The target was the small primase-like protein of Thermoplasmatales archaeon E-plasma.

Target sequence: MQVPVLVEGNHDVEALREIGFKGHIIKINRGLSLDIFAEKIARNFPDVIILMDFDRKGKSIKERLVILLKSYGCNINGDLWDFIMKNYNIKSVEDIPWLVRKVLSDSEFGIKNRF

Starting binder sequence: QSAREGLLALLEAMERAAKKVYKKQLEELARQFDPSSPEYKRLKRRLERRMEQAEEIFMEMREIVRRQ

Predicted starting complex, target first:
Amino acid sequence: MQVPVLVEGNHDVEALREIGFKGHIIKINRGLSLDIFAEKIARNFPDVIILMDFDRKGKSIKERLVILLKSYGCNINGDLWDFIMKNYNIKSVEDIPWLVRKVLSDSEFGIKNRF
Amino acid sequence: QSAREGLLALLEAMERAAKKVYKKQLEELARQFDPSSPEYKRLKRRLERRMEQAEEIFMEMREIVRRQ
């Protein structure tokens, strides 16, 4: 069973599909509280990857989901989120296709700080 | 199947998308400039350097993922 990538919305799903990611993607269900959503996820998946937006709101959602998912026994991976947040100046998962393209457009692309 | 494998699949998709963009940029360049011209050669070399830099960045990302 593929480990799902949790994202915020439809545009994030579209962005990951645009770059050719074929794995399992699950959107946050905005019709549920985060608690109920996390329980539903943990019931079905022992491991998840979290890829929320790269801003203050996305960080807040990520932190809450990490706490909730751990409480239901689900292992969470945020390594890609951490890497992108630290090294690139984009605000959304939706911007990943743009980030990929910008690497080839100039000598210095959306990198915040390498150190 | 681990989260590491899922992350590597994501990184592979990102790199493949970058290579497709690079190929499209080369095709566009060949349509706009004579391949024997100094302008074409200079711009092609610039694109090559950018793709090399992108490949180094993806390699760094993979190393971070593999430490997990």

All complexes described here were modeled, and every binding outcome is a prediction from those models, not a measurement.

The first mutant combined R50→L and A54→V in the binder's second helix. The starting design, the initial incumbent, could not be placed reliably on the target, so neither residue had known partners. Set against it, the mutant was predicted to be the inferior binder. Its position was also uncertain, leaving no contacts to explain the result.

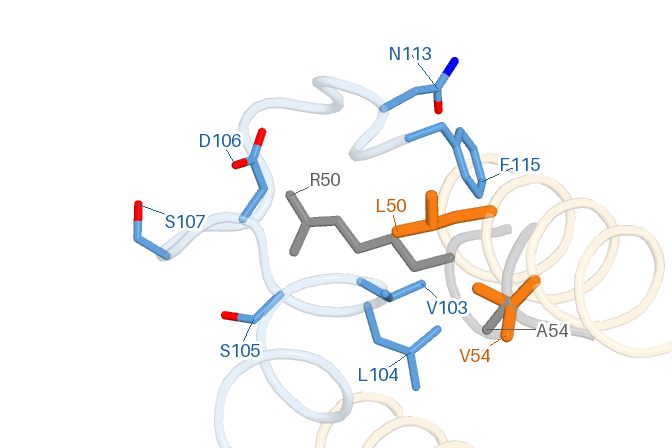
R50→L and A54→V beside target V103, L104 and S107, with old side chains in gray, new ones in orange and target residues in blue. The close-ups each come from a single predicted structure, whose polar contacts are dashed; some don't hold up in repeat predictions, and the text doesn't count them.

M14→N, in the binder's first helix, was paired with M51→Y, in the second; neither methionine had assignable contacts. The computed binding call was a weakening relative to the incumbent. No dependable pose emerged, and the swaps could not be separated.

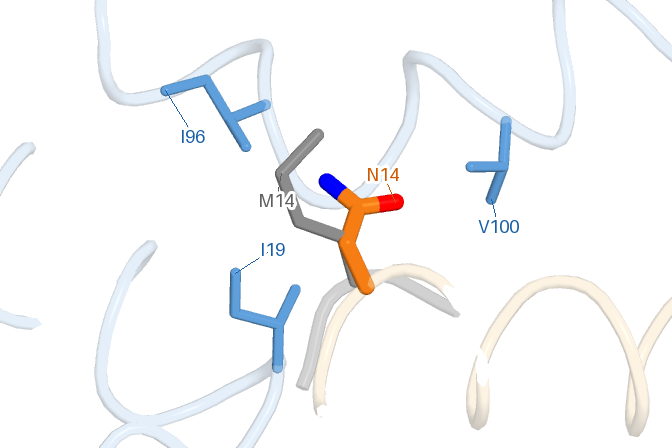
M14→N with target I19, I96 and V100.

G6→L and L47→I altered one site in each binder helix, again without known partners. Relative to the incumbent, this mutant probably bound worse, according to the prediction. Its placement remained too uncertain to suggest why.

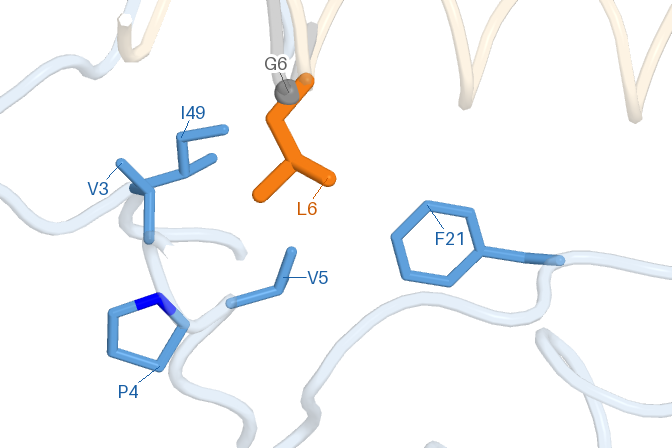
G6→L with target V3, V5, F21 and I49.

L10→R put a charge in place of a first-helix leucine whose contacts were undefined. Introducing it gave looser predicted binding. The pose stayed unresolved, although arginine would generally be costly in a site suited to a hydrophobic residue.

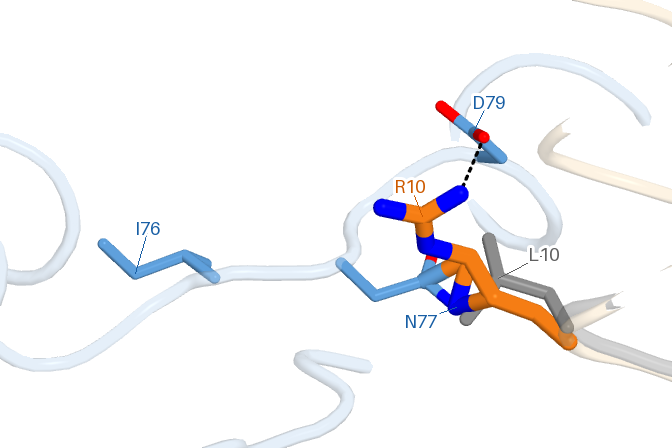
L10→R near target I76, N77 and D79, with the old binder superposed on the new pose.

M14→D and V21→Y replaced two first-helix residues with no established partners. Compared with the incumbent, the variant's modeled binding was inferior. No reliable contacts were available, but both mutants with a short polar residue at binder position 14 had now lost ground, each alongside another swap.

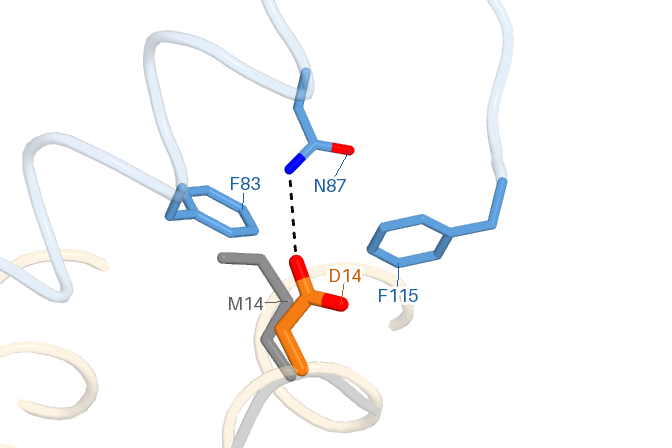
M14→D near target F83, N87 and F115, with the old binder superposed on the new pose.

V21→I and R50→S came next, at binder sites whose contacts were still unknown. The predicted call was essentially unchanged from the incumbent, which was retained. The mutant likewise lacked a trustworthy pose.

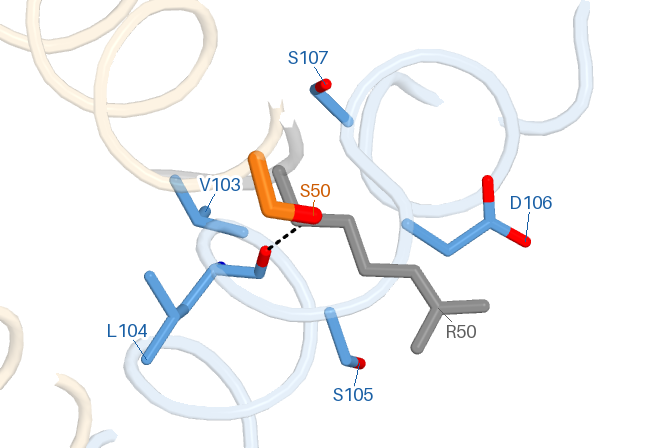
R50→S with target residues V103 through S107.

L10→A trimmed the binder's leucine, still without assigned neighbors, to a methyl group. The model indicated probably poorer binding than the incumbent's. The complex remained ill defined, but the losses with both alanine and arginine suggested that leucine's hydrophobic bulk was useful.

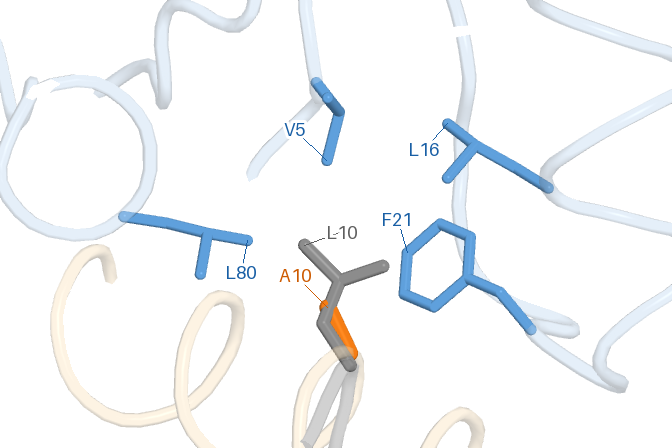
L10→A with target V5, L16, F21 and L80.

R50→N and I57→M changed two second-helix residues with no defined contacts. With these introduced, predicted binding became far tighter, and the mutant became the incumbent. A credible pose now appeared. Binder N50 lay against target L104 and S107 and hydrogen-bonded to their backbone, while binder M57 packed against target Y88. A short amide plausibly suited the backbone exposed where that target helix ends, and flexible methionine the aromatic ring, although neither swap was tested alone.

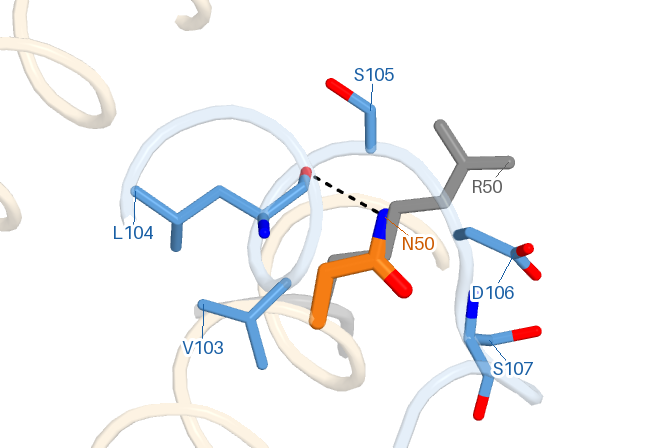
R50→N with target residues V103 through S107.

L7→I and L10→F reshaped the binder's first helix, where L7 had rested on target I49 and L80, and L10 on target F21 and L80. Set against the incumbent, the mutant was predicted to be far inferior. It could no longer be placed with confidence. Branching near the backbone or the larger ring may have spoiled the fit around target L80.

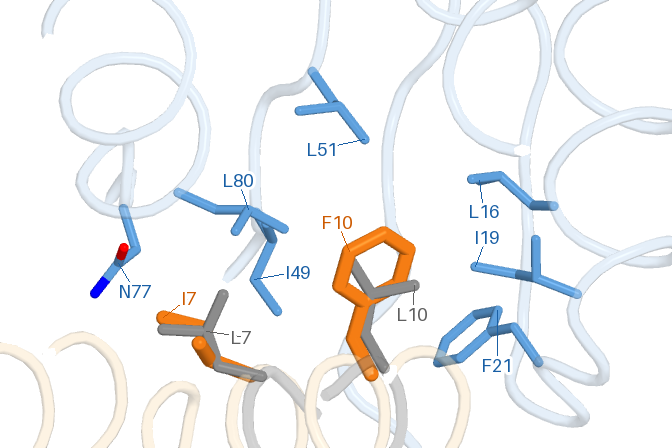
L7→I and L10→F with target F21, I49, N77 and L80.

N50→R was combined with Q68→I. Binder N50 had bonded to the backbone of target L104 and S107, and the terminal Q68 to target N77 and D79. The computed call was a large weakening. The arginine packed against target L104, S105 and S107 without those bonds, and the isoleucine only grazed the former partners of Q68. Binder Q25 and Q53 also lost bonds to the target backbone. The missing polar contacts probably outweighed modest new packing on target L80 and I84.

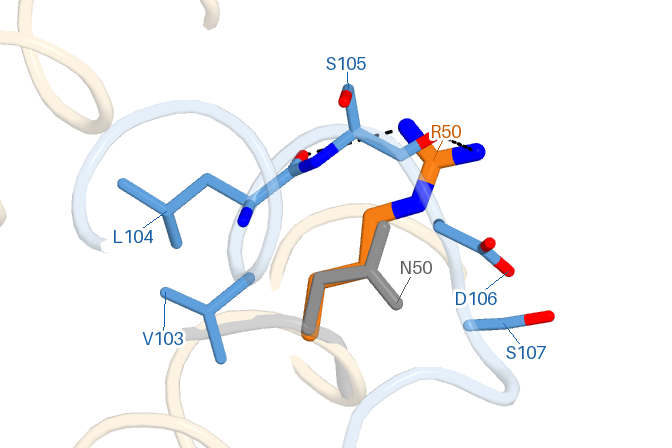
N50→R with target residues V103 through S107.

A3→I and Q68→Y enlarged residues near the binder's two ends; A3 had touched target N77, and Q68 had bonded to target N77 and D79. Relative to the incumbent, modeled binding was probably worse. The isoleucine additionally reached target D47, and the tyrosine kept the hydrogen bonds and added packing. However, binder Q53 lost its hold on target V103 and D106, suggesting that bulkier ends shifted the binder at a cost elsewhere.

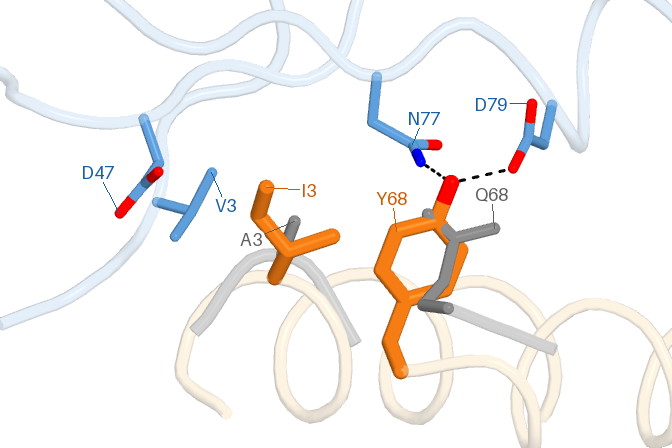
A3→I and Q68→Y with target V3, D47, N77 and D79.

L7→E placed an acid where the binder's leucine had packed against target I49 and L80. Introducing it gave far tighter predicted binding, and this mutant became the incumbent. E7 kept that packing, reached target N77 and hydrogen-bonded to the backbone of target D79 and L80. Those residues begin a helix, so the carboxylate probably capped free backbone NH groups, which neither leucine nor isoleucine could do. Elsewhere, binder E60 gained a bond to target Y88, while binder L10 and M14 lost some packing.

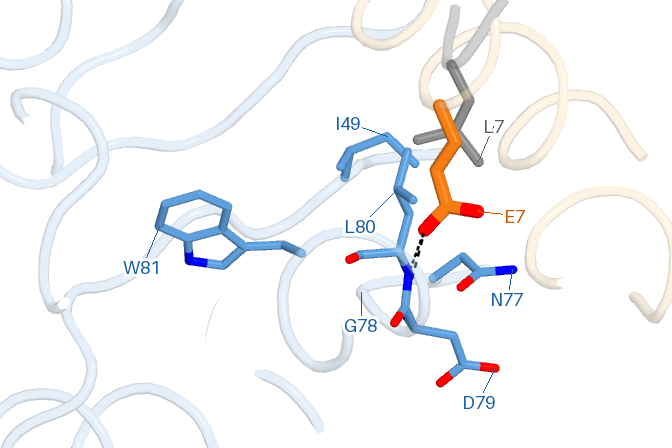
L7→E with target I49, N77, D79 and L80.

R49→E and N50→Q altered neighbors in the binder's second helix. R49 had only brushed target S107, whereas N50 had bonded to the backbone of target L104 and to both backbone and side chain of S107. Against the incumbent, computed binding was far inferior. E49 found no stable partner, Q50 made only glancing contact, and binder Q53 lost its bonds to target V103 and D106. One extra methylene may have misplaced the amide, although the charge reversal could also have contributed.

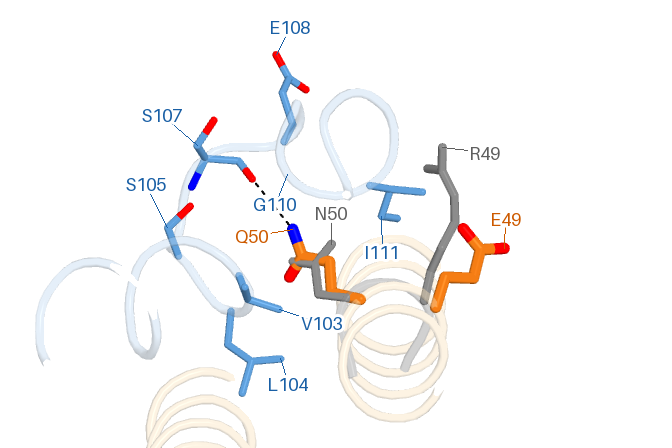
R49→E and N50→Q with target V103, L104, S107 and E108.

R16→K was paired with Q68→E. Binder R16 had scarcely reached target G20, while Q68 had bonded to target N77 and rested on D79. The predicted call was about unchanged, and the incumbent stayed. K16 made no lasting contact; E68 kept the bond to target N77 but brought a like charge near target D79. Both sites seemed peripheral enough to tolerate these swaps.

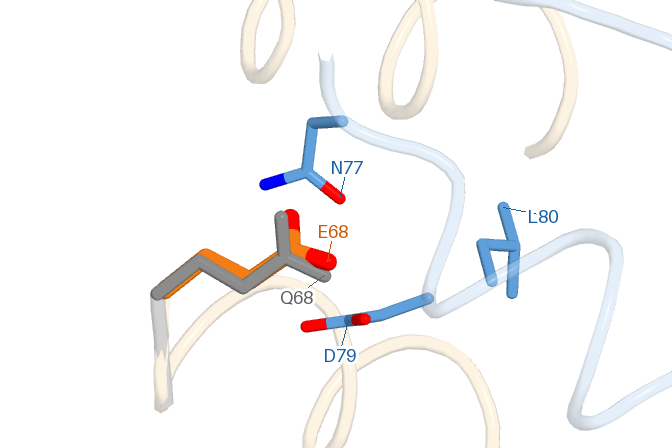
Q68→E with target N77, D79 and L80.

A17→Y and M51→L changed one residue in each binder helix, where A17 had touched target I19 and M51 target L104. Relative to the incumbent, the mutant probably bound better in the model, and both swaps were carried forward. Y17 spread across target E18, I19, P97, V100 and R101, hydrogen-bonding to E18 and R101, while binder L51 hardly met target L104. Tyrosine's ring and hydroxyl seemed well matched to this partly hydrophobic, partly charged patch, although its contribution was not isolated.

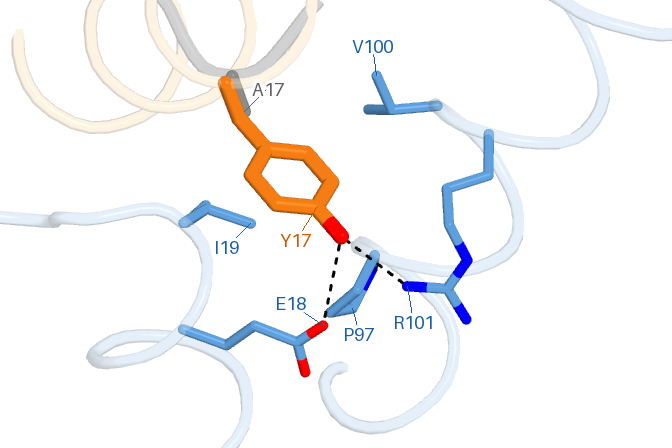
A17→Y with target E18, I19, P97, V100 and R101.

G6→A and I64→V added a methyl group at one binder site and removed one at another. G6 had skimmed target V3 and I49, and I64 had packed against target D79 and F83. With both introduced, predicted binding held roughly steady, so neither was kept. A6 settled against target V3 and V64 retained the isoleucine's partners, while binder Y17 lost packing on target R101. These small changes may have balanced out.

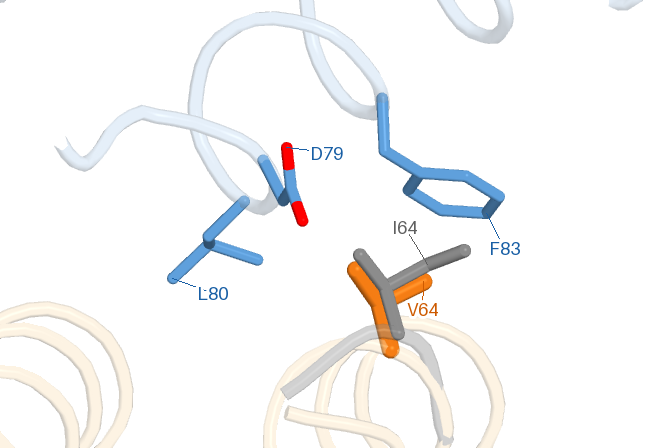
I64→V with target D79, L80 and F83.

N50→K and V65→N replaced the binder's asparagine bonded to the backbone of target L104 and S107 and a valine resting on target L80. Set against the incumbent, the variant was predicted to be far inferior. K50 lay against target L104 and D106 without hydrogen bonds, and N65 had no persistent contact. Binder E7 also lost its bond to target D79. Losing both a polar anchor and hydrophobic packing probably loosened the wider interface.

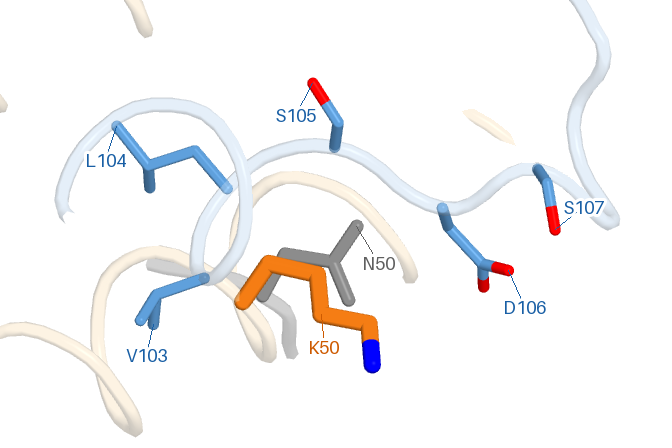
N50→K with target residues V103 through S107.

R16→M and V21→S changed the binder's first helix, where R16 now bonded to the backbone of target G20 and V21 packed against target L104. The modeled call was a severe weakening. M16 kept no regular contact, S21 only grazed target R101 and L104, and binder E7, M14 and Y17 each lost an interaction. Since lysine had been tolerated at position 16, uncovering target L104 was a plausible cause, though lysine had preserved a charge that methionine removed.

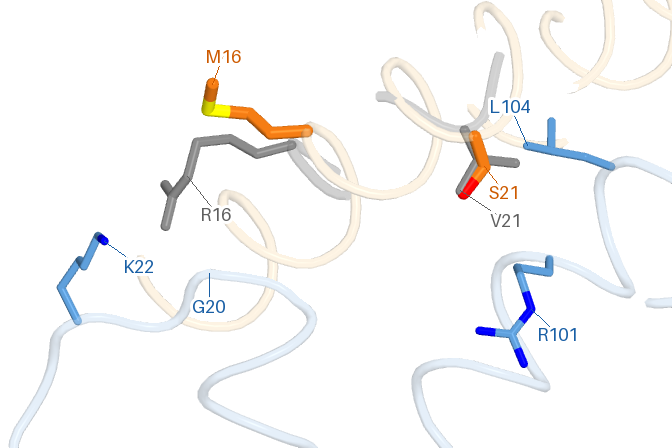
R16→M and V21→S with target G20, K22, R101 and L104.

M14→V was combined with N50→V. Binder M14 had packed against target I84, I96 and V100, and N50 had bonded to the backbone of target L104 and S107. Relative to the incumbent, the prediction was for probably much worse binding. V14 barely reached target I19 and V100, while V50 packed against target V103, L104 and S107 without hydrogen bonds. Valine seemed too short for one site and too nonpolar for the other, and is also a poor helix former.

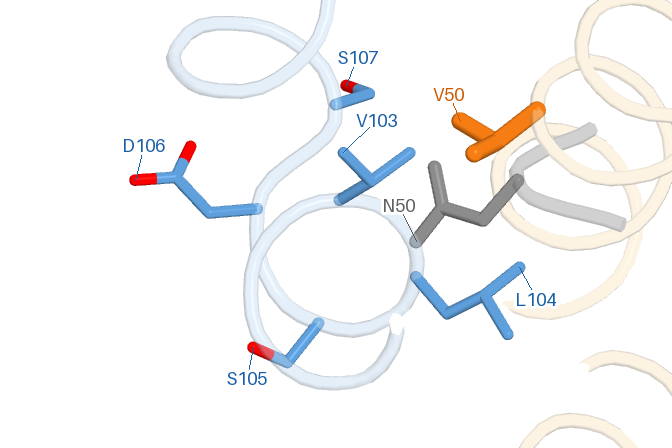
N50→V with target residues V103 through S107.

The best design was therefore the incumbent carrying L7→E, A17→Y, R50→N, M51→L and I57→M. It had a confidently modeled interface and was predicted to bind far better than the starting design.

Final binder sequence: QSAREGELALLEAMERYAKKVYKKQLEELARQFDPSSPEYKRLKRRLERNLEQAEEMFMEMREIVRRQ

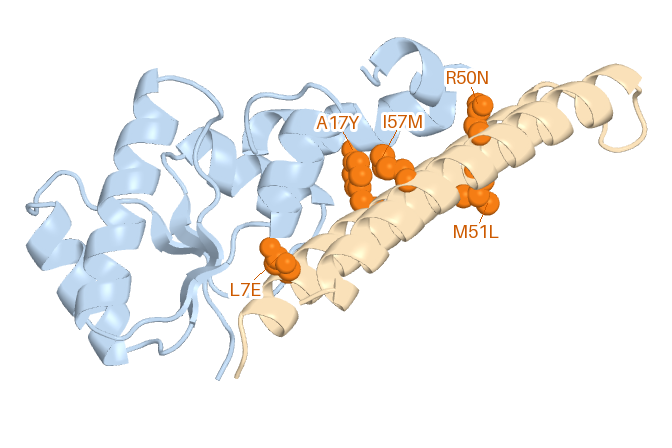
The whole final complex, with the target in pale blue, the binder in pale orange and side chains that differ from the start as orange spheres.

Overall, the predictions favored a hydrophobic face held between polar anchors on the target's backbone. At binder position 7, glutamate bonded to target D79 and L80, and this was the only gain traced to a single swap. At position 50, asparagine bonded to target L104 and S107, supported by binder Q25 and Q53 nearby. Between the anchors, the models favored leucine at binder position 10, methionine at 14 against target I84, I96 and V100, methionine at 57 against target Y88, and valines at 21 and 65 covering target L104 and L80. Tyrosine at binder position 17 extended the interface to target E18 and R101.

The predictions disfavored replacing binder N50 with longer or nonpolar residues, shortening M14, making V21 or V65 polar, and enlarging both ends of the binder, although these lessons came from paired swaps. Binder L10 did poorly with every replacement tried, whereas conservative swaps at positions 6, 16, 64 and 68 made little computed difference.